# Mutating a minibinder against a cyclophilin TM1367-like protein

The target was a cyclophilin TM1367-like domain-containing protein.

Target sequence: MKVTIRSGTFSWPALIYDTPTGRLIQEALPIKGKANRWGEEIYFFIPVNAPLEMGASELVSRGDLGYWPAGNAFCIFFGPTPISEGEEIRAASPVNVFGSIEGNLEDLRQVKDGAEVIIEKN

Starting minibinder sequence: DKEEEKILEAILKIFLEAVRKFKDFNEFKQYIKRELSKLGVDFSDYTLSALVEFMLKKPKKNKGDYDKIEKDLRTVLRNMIYYARKEQQ

A model of the two together, with the target as the first chain:
């Protein structure tokens, strides 16, 4: 499913995959969250409860959208986090990768703690 | 910064003490949250959970393992300071 992620004047196209977590997130749209920063990761709590999937991983790729079950969190990964070694992108704990964010990912640096983030169906 | 380093060392000491005392995630997390509050340090629940999980999954078989835990945690804490500064720019 194609969606739009927005914060302030910035907007990014994104894709939600047909995974168990992805389907639950699709059903919860539109989602509004309050951004938190964890290095080069944005995360916020969402009204979705999904278990950790068999393919969950701590290591992710730039532009991955991940779901962290312990905190019910929507995560946007765009670079290293405090627990990363080198240039790897390492989540706080294993996440379900359920989508990808596209466009100018450098603009994600403009999303500060407390900024509103909106996810909506195209 | 001398004040920043002092706080980092105090945080490190709290985590290292906890990792020797607790095996349970919730007991560890609750202890850490309580002790950090005494320092005026308030990590987000996400950050605290990440650090506790990071510490608990480390091997703890010998003194060398505890030395590595200390080194790794110090690196993570310094990374957190680095990113916090970068976000303010």
């Amino acid at each position: 499913m194609k969606v739009t992620i927005r914060s302030g004047t910035f907007s990014w196209p994104a894709l939600i995959y047909d995974t168990p977590t992805g389907r639950l997130i699709q059903e919860a749209l539109p989602i509004k969250g309050k951004a938190n920063r964890w290095g080069e990761e944005i995360y916020f709590f969402i009204p979705v409860n999904a278990p950790l999937e068999m393919g969950a991983s701590e290591l992710v790729s730039r532009g991955d959208l991940g779901y962290w079950p312990a905190g019910n969190a929507f995560c946007i990964f765009f670079g290293p986090t405090p627990i990363s070694e080198g240039e790897e992108i390492r989540a706080a704990s294993p996440v379900n990768v359920f989508g990808s964010i596209e466009g100018n990912l450098e603009d994600l640096r403009q999303v500060k703690d407390g900024a509103e983030v909106i996810i909506e169906k195209n | 910064d001398k004040e920043e380093e002092k706080i980092l060392e105090a945080i490190l000491k709290i985590f290292l003490e906890a990792v020797r005392k607790f095996k349970d995630f919730n007991e560890f997390k609750q202890y850490i949250k309580r002790e950090l509050s005494k320092l005026g340090v308030d990590f987000s629940d996400y950050t605290l959970s990440a650090l506790v999980e990071f510490m608990l999954k480390k091997p703890k078989k010998n003194k060398g393992d505890y030395d590595k835990i200390e080194k790794d945690l110090r690196t993570v804490l310094r990374n957190m300071i680095y990113y916090a500064r970068k976000e303010q720019q």

All structures and outcomes described here are computed predictions, not measurements, and real binding may differ.

1. The first mutation, A50S, added a hydroxyl to an alanine in the binder's helix 3 that rested against the target's Trp38 and Ala92. Predicted binding went down relative to the parent sequence, meaning the best design so far, and the mutation was dropped. The variant could not be placed reliably on the target. A likely reason is that this snug, nonpolar spot had little room for a hydroxyl.

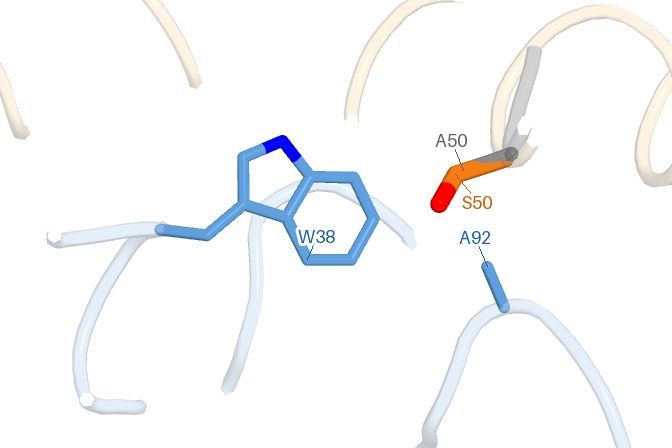
A50S beside target Trp38 and Ala92, with the old side chain in gray, the new one in orange and target residues in blue. Each close-up shows one of several predicted models, with close polar atoms joined by dashes; the text goes by what most predictions agree on, which may be fewer bonds.

2. The next variant combined T47Q, V76P and N79D. Binder Thr47, in helix 3, had touched target Trp38. In helix 4, Val76 had leaned on target Pro82 and Ile83, while Asn79 had touched that proline and hydrogen-bonded to its backbone. Computationally, the variant bound less well than the parent sequence, and it was set aside. No dependable binding mode emerged. Proline may have disrupted helix 4, though its effect could not be separated from the others.

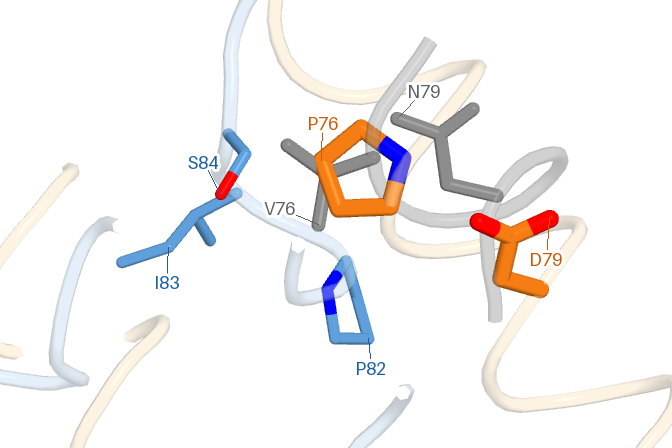
V76P and N79D overlaid on the parent's pose, near target Pro82, Ile83 and Ser84.

3. K86E reversed the charge of a helix 4 lysine that formed a salt bridge with target Glu40 but also sat near the target's positive Arg109. With it in place, the binder was predicted to bind about as well as before, and the parent sequence stayed. Glu86 only grazed target Lys112. Losing an attraction and a repulsion together may have evened out.

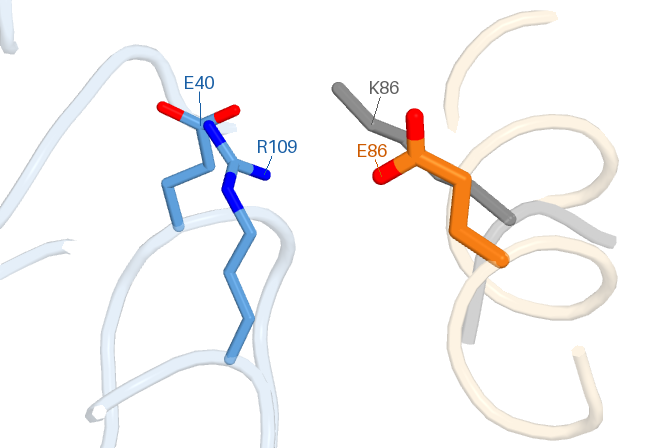
K86E with target Glu40 and Arg109.

4. Q30K, E53N and K57R came together. Binder Gln30, in helix 2, had no lasting contact with the target. In helix 3, Glu53 had brushed target Ser93 and Pro94, and Lys57 had formed a salt bridge with target Glu58. This variant won on predicted affinity and became the parent sequence. Asn53 hydrogen-bonded to target Glu58 and the Ala92 backbone and lay against Ser93, while Arg57 kept the salt bridge despite nearby target Arg90. Elsewhere, binder Thr47 switched from packing to hydrogen bonding with target Trp38, and binder Ser44 and Met80 lost their respective contacts with target Tyr43 and Trp38. Replacing an acid with a hydrogen-bond donor near Glu58 plausibly helped, but none of these mutations was tested alone.

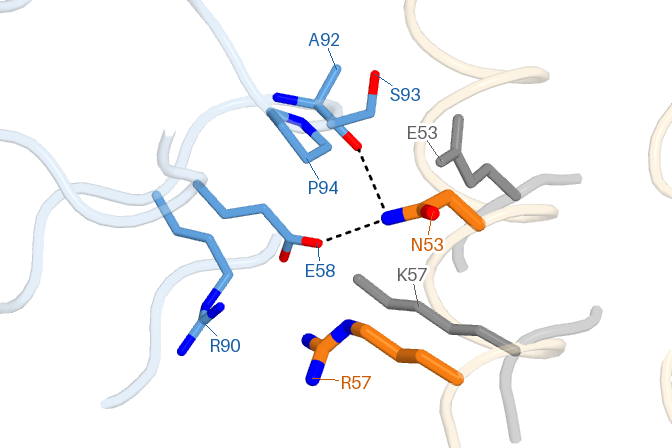
E53N and K57R among target Glu58, Arg90, Ala92, Ser93 and Pro94.

5. Y46S was paired with E87Q. Binder Tyr46, in helix 3, had nestled among target Trp38, Glu41, Tyr43, Trp68 and Ala92, hydrogen-bonding to Glu41. Binder Glu87, in helix 4, had lain against target Arg37 in a salt bridge. The variant was expected to bind far less avidly than the parent sequence and was discarded. Its position on the target was uncertain. Serine was probably much too small to fill the aromatic pocket that tyrosine had occupied.

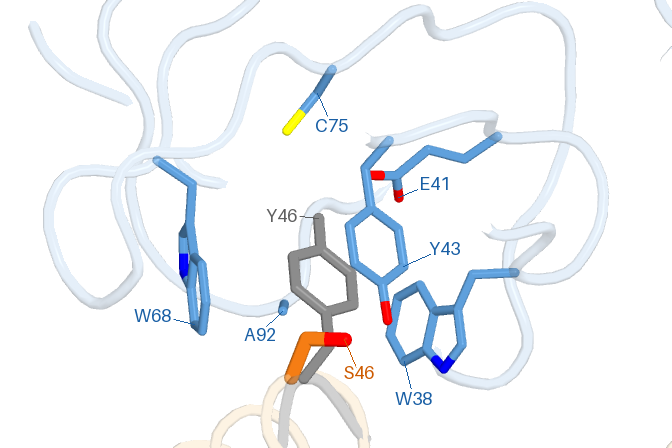
Y46S overlaid on the parent's pose, with target Trp38, Glu41, Tyr43, Trp68, Cys75 and Ala92.

6. E87Q was then tried alone, removing the charge that paired with target Arg37. Predicted binding was flat, and the parent sequence was retained. Gln87 still rested on Arg37 without the salt bridge, so that charge pair seemed dispensable. This also pointed to Y46S as the source of the previous variant's large loss.

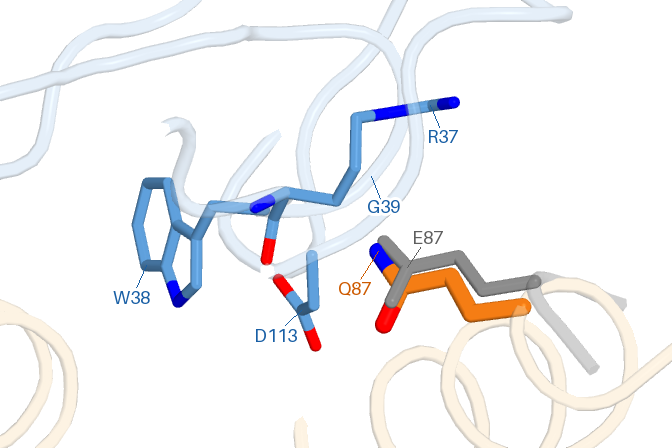
E87Q with target Arg37, Trp38, Gly39 and Asp113.

7. E87Q returned alongside I32A, which trimmed a helix 2 isoleucine with no persistent target contact. Binder Glu87 had, as before, paired with target Arg37. Computationally, this binder compared favorably with the parent sequence, and both mutations were carried forward. Gln87 again lay against Arg37, and Ala32 stayed off the interface. Since E87Q alone had been neutral, the gain probably came from I32A or the combination, but the contacts did not explain it.

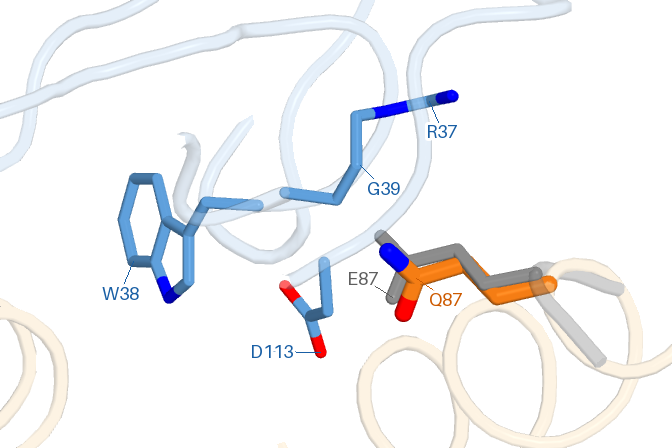
E87Q in the double variant, near target Arg37, Trp38, Gly39 and Asp113.

8. D45S, A50P and Q89E followed. In helix 3, Asp45 had skimmed target Trp68 and Ala50 had sat against target Trp38 and Ala92, while Gln89 at the binder's tail had just reached target Lys112. With these in place, modelled binding was far worse, and none was kept. The complex had no trustworthy arrangement. Proline, which lacks the backbone hydrogen a helix needs, was the likeliest culprit, though it was not isolated.

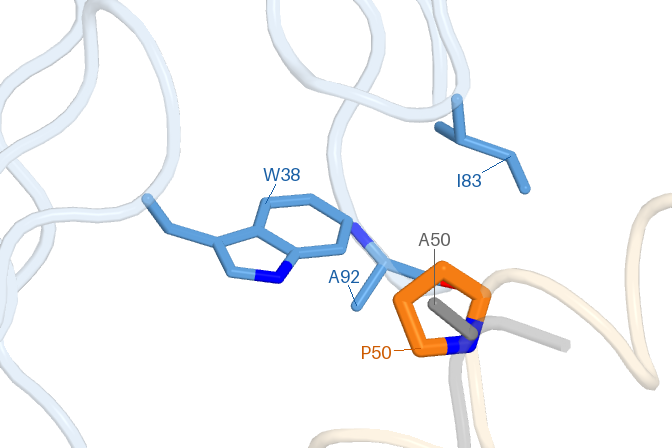
A50P overlaid on the parent's pose, beside target Trp38, Ile83 and Ala92.

9. R57M replaced the helix 3 arginine that formed a salt bridge with target Glu58 and lay against the like-charged target Arg90. Against the parent sequence, the variant lost on predicted affinity and was dropped. Met57 made only glancing contact with Glu58. Arginine's reach and polar interactions were apparently worth more than relief from the nearby positive charge.

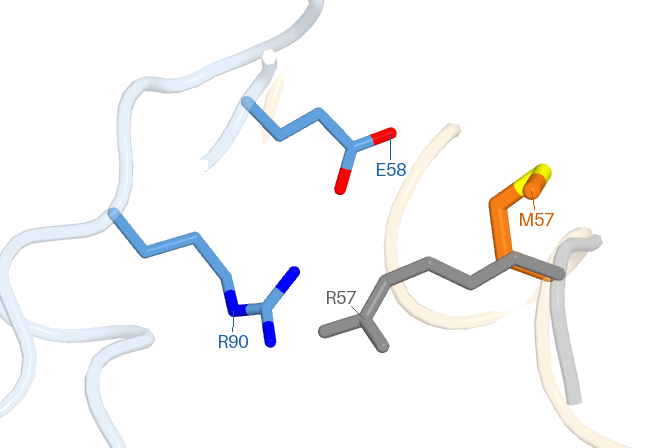
R57M with target Glu58 and Arg90.

10. S49V, A50G and K71A were introduced together. Binder Ser49 had touched target Trp68, Ala50 had touched target Trp38 and Ala92, and Lys71 in helix 4 had no regular partner on the target. The variant was expected to bind more avidly and became the parent sequence. Val49 reached both Trp68 and Ala92, Gly50 only brushed target Trp38, Ile83 and Ala92, and Ala71 remained off the interface. Binder Tyr46 gained a hydrogen bond to the Ala92 backbone. Meanwhile, binder Asn53 and Arg57 lost their bonds to target Glu58, and Asn79 loosened from target Pro82. A greasier residue at 49 and a smaller one at 50 may have seated helix 3 better, although the credit could not be divided.

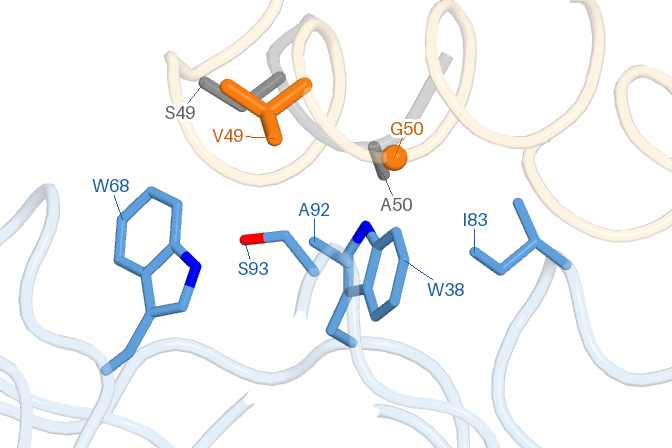
S49V and A50G among target Trp38, Trp68, Ile83, Ala92 and Ser93.

11. N53S shortened the helix 3 asparagine that hydrogen-bonded to the backbone of target Ala92. Predicted binding fell sharply, so the parent sequence stood. Ser53 made only faint contact with target Glu58 and Ala92. Serine can form hydrogen bonds too, but it was probably too short to span this gap.

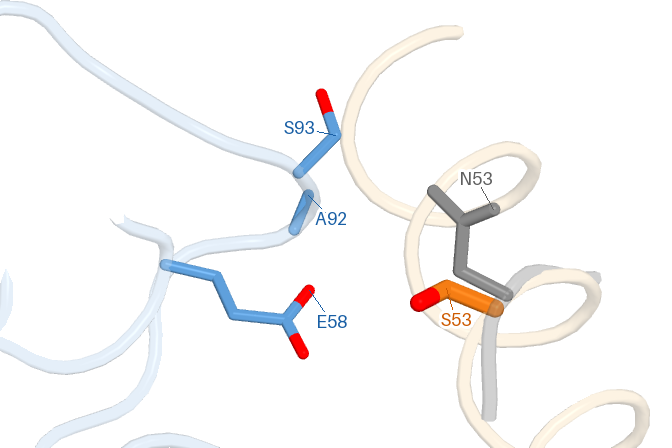
N53S with target Glu58, Ala92 and Ser93.

12. R78K exchanged one positive residue for another at a helix 4 position with no sustained target contact. Computationally, the variant bound comparably to the parent sequence, and it was not adopted. Lys78 did not engage the target either, which fit a conservative change away from the interface.

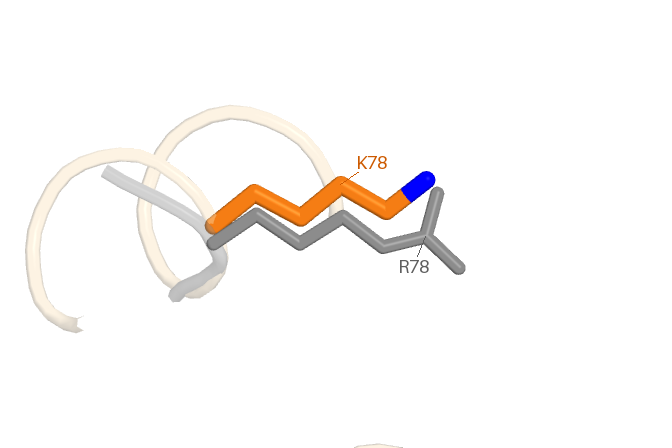
R78K, with no target residue near enough to draw.

13. Y46E put an acid in place of the tyrosine held among target Trp38, Glu41, Tyr43, Trp68 and Ala92, where it hydrogen-bonded to Glu41 and the Ala92 backbone. With this mutation, the binder was predicted to bind far worse, and the tyrosine stayed. No convincing docked structure was found. Glutamate presumably gave up the aromatic packing while bringing a negative charge close to Glu41.

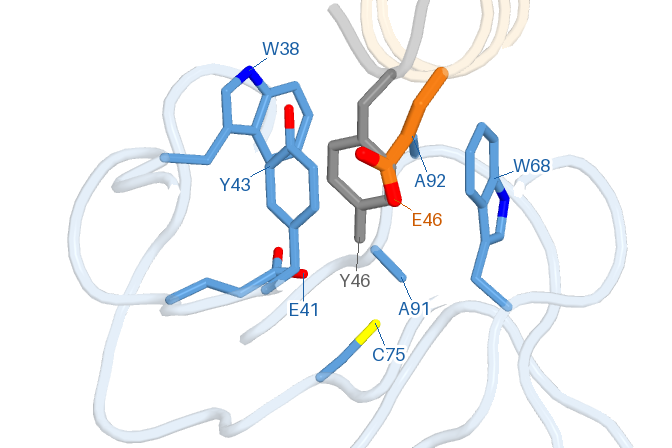
Y46E overlaid on the parent's pose, with target Trp38, Glu41, Tyr43, Trp68, Cys75, Ala91 and Ala92.

14. N79K lengthened a helix 4 residue that by now only grazed target Pro82. The variant beat the parent sequence on predicted affinity and replaced it. Lys79 lay along Pro82 and hydrogen-bonded to the backbone of target Ser84. Binder Ser44 also regained its hydrogen bond to target Tyr43, and binder Val76 and Gln87 settled against target Pro82 and Asp113, respectively. Lysine likely suited this loop because its carbon chain could cover the proline while its amine reached a backbone carbonyl.

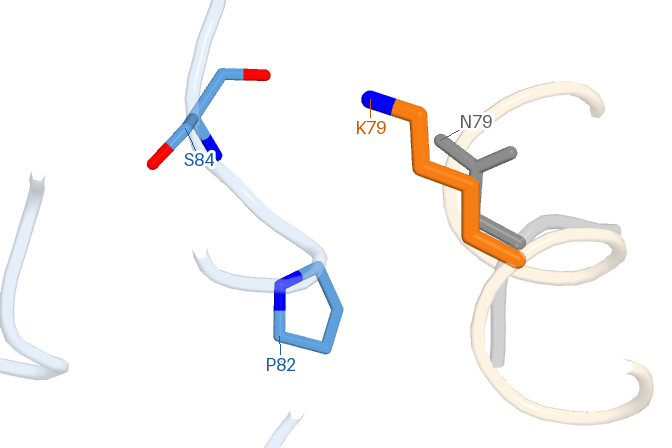
N79K beside target Pro82 and Ser84.

15. The next variant carried F15M, T47Q and A84E. Binder Thr47 had hydrogen-bonded to target Trp38, whereas Phe15 in helix 1 and Ala84 in helix 4 had no stable target contacts. It was expected to bind much less avidly than the parent sequence and was discarded. Gln47 pressed against Trp38 without the hydrogen bond, Met15 and Glu84 stayed off the target, and binder Arg57 recovered its salt bridge to target Glu58. The missing hydrogen bond may have mattered, but so might changes within the binder's own fold.

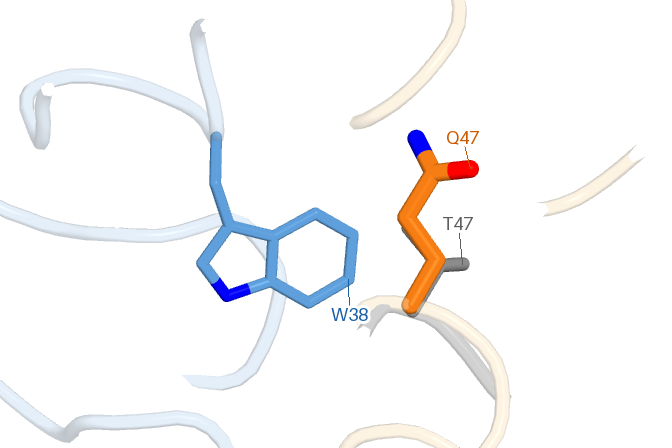
T47Q next to target Trp38.

16. L73M altered a helix 4 leucine that made no consistent contact with the target. Predicted binding dropped steeply, and the parent sequence was kept. Met73 was likewise off the interface, although binder Phe54 picked up contact with target Glu85 and Gln87 lost its packing against target Asp113. These small shifts did not account for so large a loss. Disturbed packing inside the binder was one possibility.

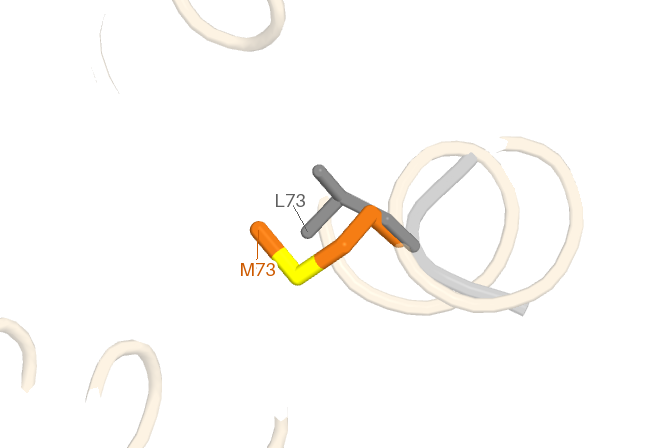
L73M, with no target residue close enough to show.

17. Y46A, V49A and F54L each shrank a helix 3 side chain. Tyr46 had filled the target's aromatic pocket, Val49 had touched target Trp68 and Ala92, and Phe54 had rested on target Ile83. Computationally, the variant bound far more poorly than the parent sequence, and it went no further. It had no well-defined placement on the target. Losing the tyrosine ring was probably enough, given the earlier variants at 46, though the other mutations may have contributed.

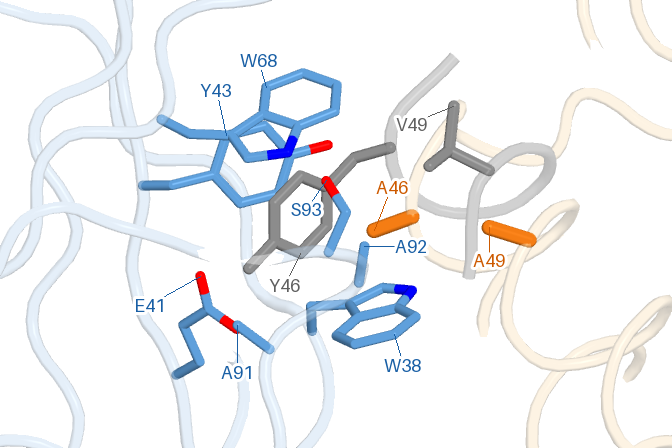
Y46A and V49A overlaid on the parent's pose, with target Trp38, Glu41, Tyr43, Trp68, Ala91, Ala92 and Ser93.

18. T47Q appeared again, now with D72K. Binder Thr47 had hydrogen-bonded to target Trp38, and Asp72 in helix 4 had sat near the target's similarly negative Glu85. With both in place, modelled binding was far worse, and neither was kept. Gln47 again traded the hydrogen bond for packing, and Lys72 scarcely reached Glu85. Binder Tyr46 lost its hydrogen bond to target Ala92, Val49 lost its packing there, and Lys79 lost its bond to target Ser84. The longer glutamine may have nudged the binder out of position, but it was never tested alone.

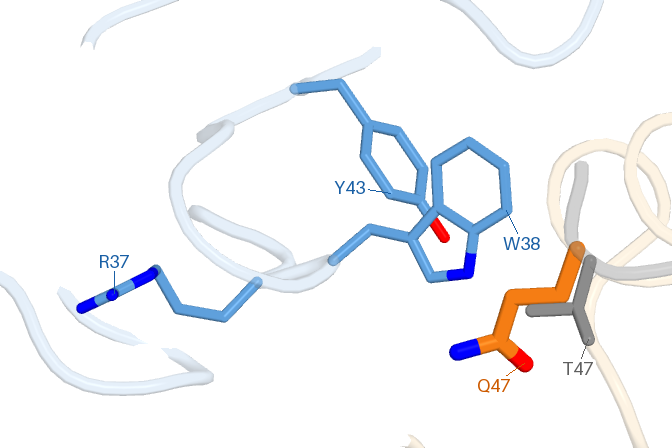
T47Q with target Arg37, Trp38 and Tyr43.

19. T47I, F54R and K58M changed the threonine bonded to target Trp38, the phenylalanine lying on target Ile83, and a binder loop lysine that formed a salt bridge with target Glu85. Against the parent sequence, the variant lost heavily on predicted affinity and was dropped. Ile47 touched Trp38 with no hydrogen bond, Arg54 lay on Ile83 and bonded to its backbone, and Met58 let go of the target. Among other shifts, binder Arg57 regained its salt bridge to target Glu58, Lys86 approached the positive target Arg109, and Gln87 lost a hydrogen bond to the target's Asp113 backbone. The lost polar interactions plausibly outweighed the new contacts, with no single mutation clearly responsible.

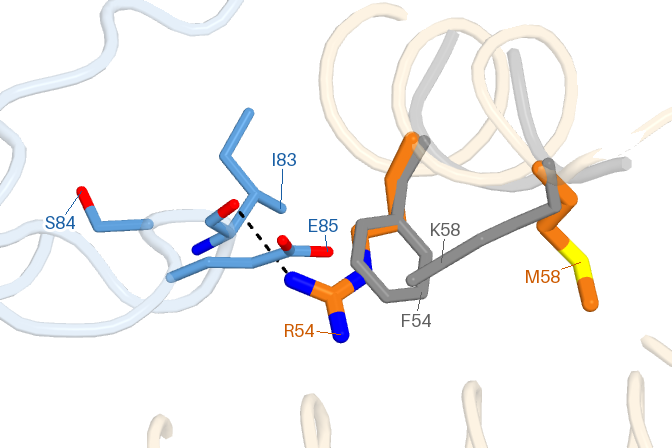
F54R and K58M near target Ile83, Ser84 and Glu85.

The best design overall was variant 14, which carried Q30K, I32A, S49V, A50G, E53N, K57R, K71A, N79K and E87Q. It was predicted to bind far better than the starting design, and its interface was modelled with confidence.

Final sequence: DKEEEKILEAILKIFLEAVRKFKDFNEFKKYAKRELSKLGVDFSDYTLVGLVNFMLRKPKKNKGDYDKIEADLRTVLRKMIYYARKQQQ

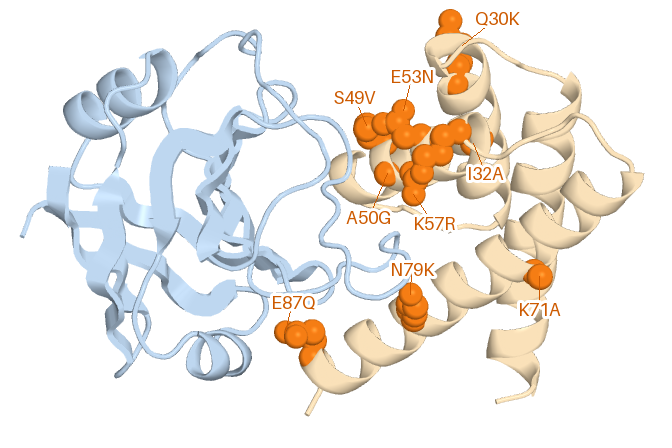
The whole final complex, with the target in pale blue, the binder in pale orange and side chains that differ from the start as orange spheres.

For this target, the predictions favored a binder anchored by helix 3, with a tyrosine at 46 filling the pocket of target Trp38, Glu41, Tyr43, Trp68 and Ala92. Around it, the preferred binder had a compact hydrogen-bonding threonine at 47, a small hydrophobic valine at 49 and a tiny residue at 50, though valine and glycine were only tested together. Further along, the predictions favored an asparagine at 53, long enough to reach the target's Ala92 backbone, and a long, positive side chain at 57.

The target's loop from Pro82 to Glu85 offered a second foothold. In the best design, binder Phe54, Val76, Met80 and Tyr83 covered its nonpolar Pro82 and Ile83, and binder Lys58 paired with its Glu85. Lysine was favored over asparagine at binder position 79, where it reached the loop's backbone, while the salt bridges from binder positions 86 and 87 appeared optional. The predictions argued against shrinking or charging position 46, placing serine at 50 or 53, and swapping Leu73 for methionine even though it lay off the interface. Variants that put proline in either contact helix or replaced Thr47 were also consistently disfavored, although each carried other mutations too.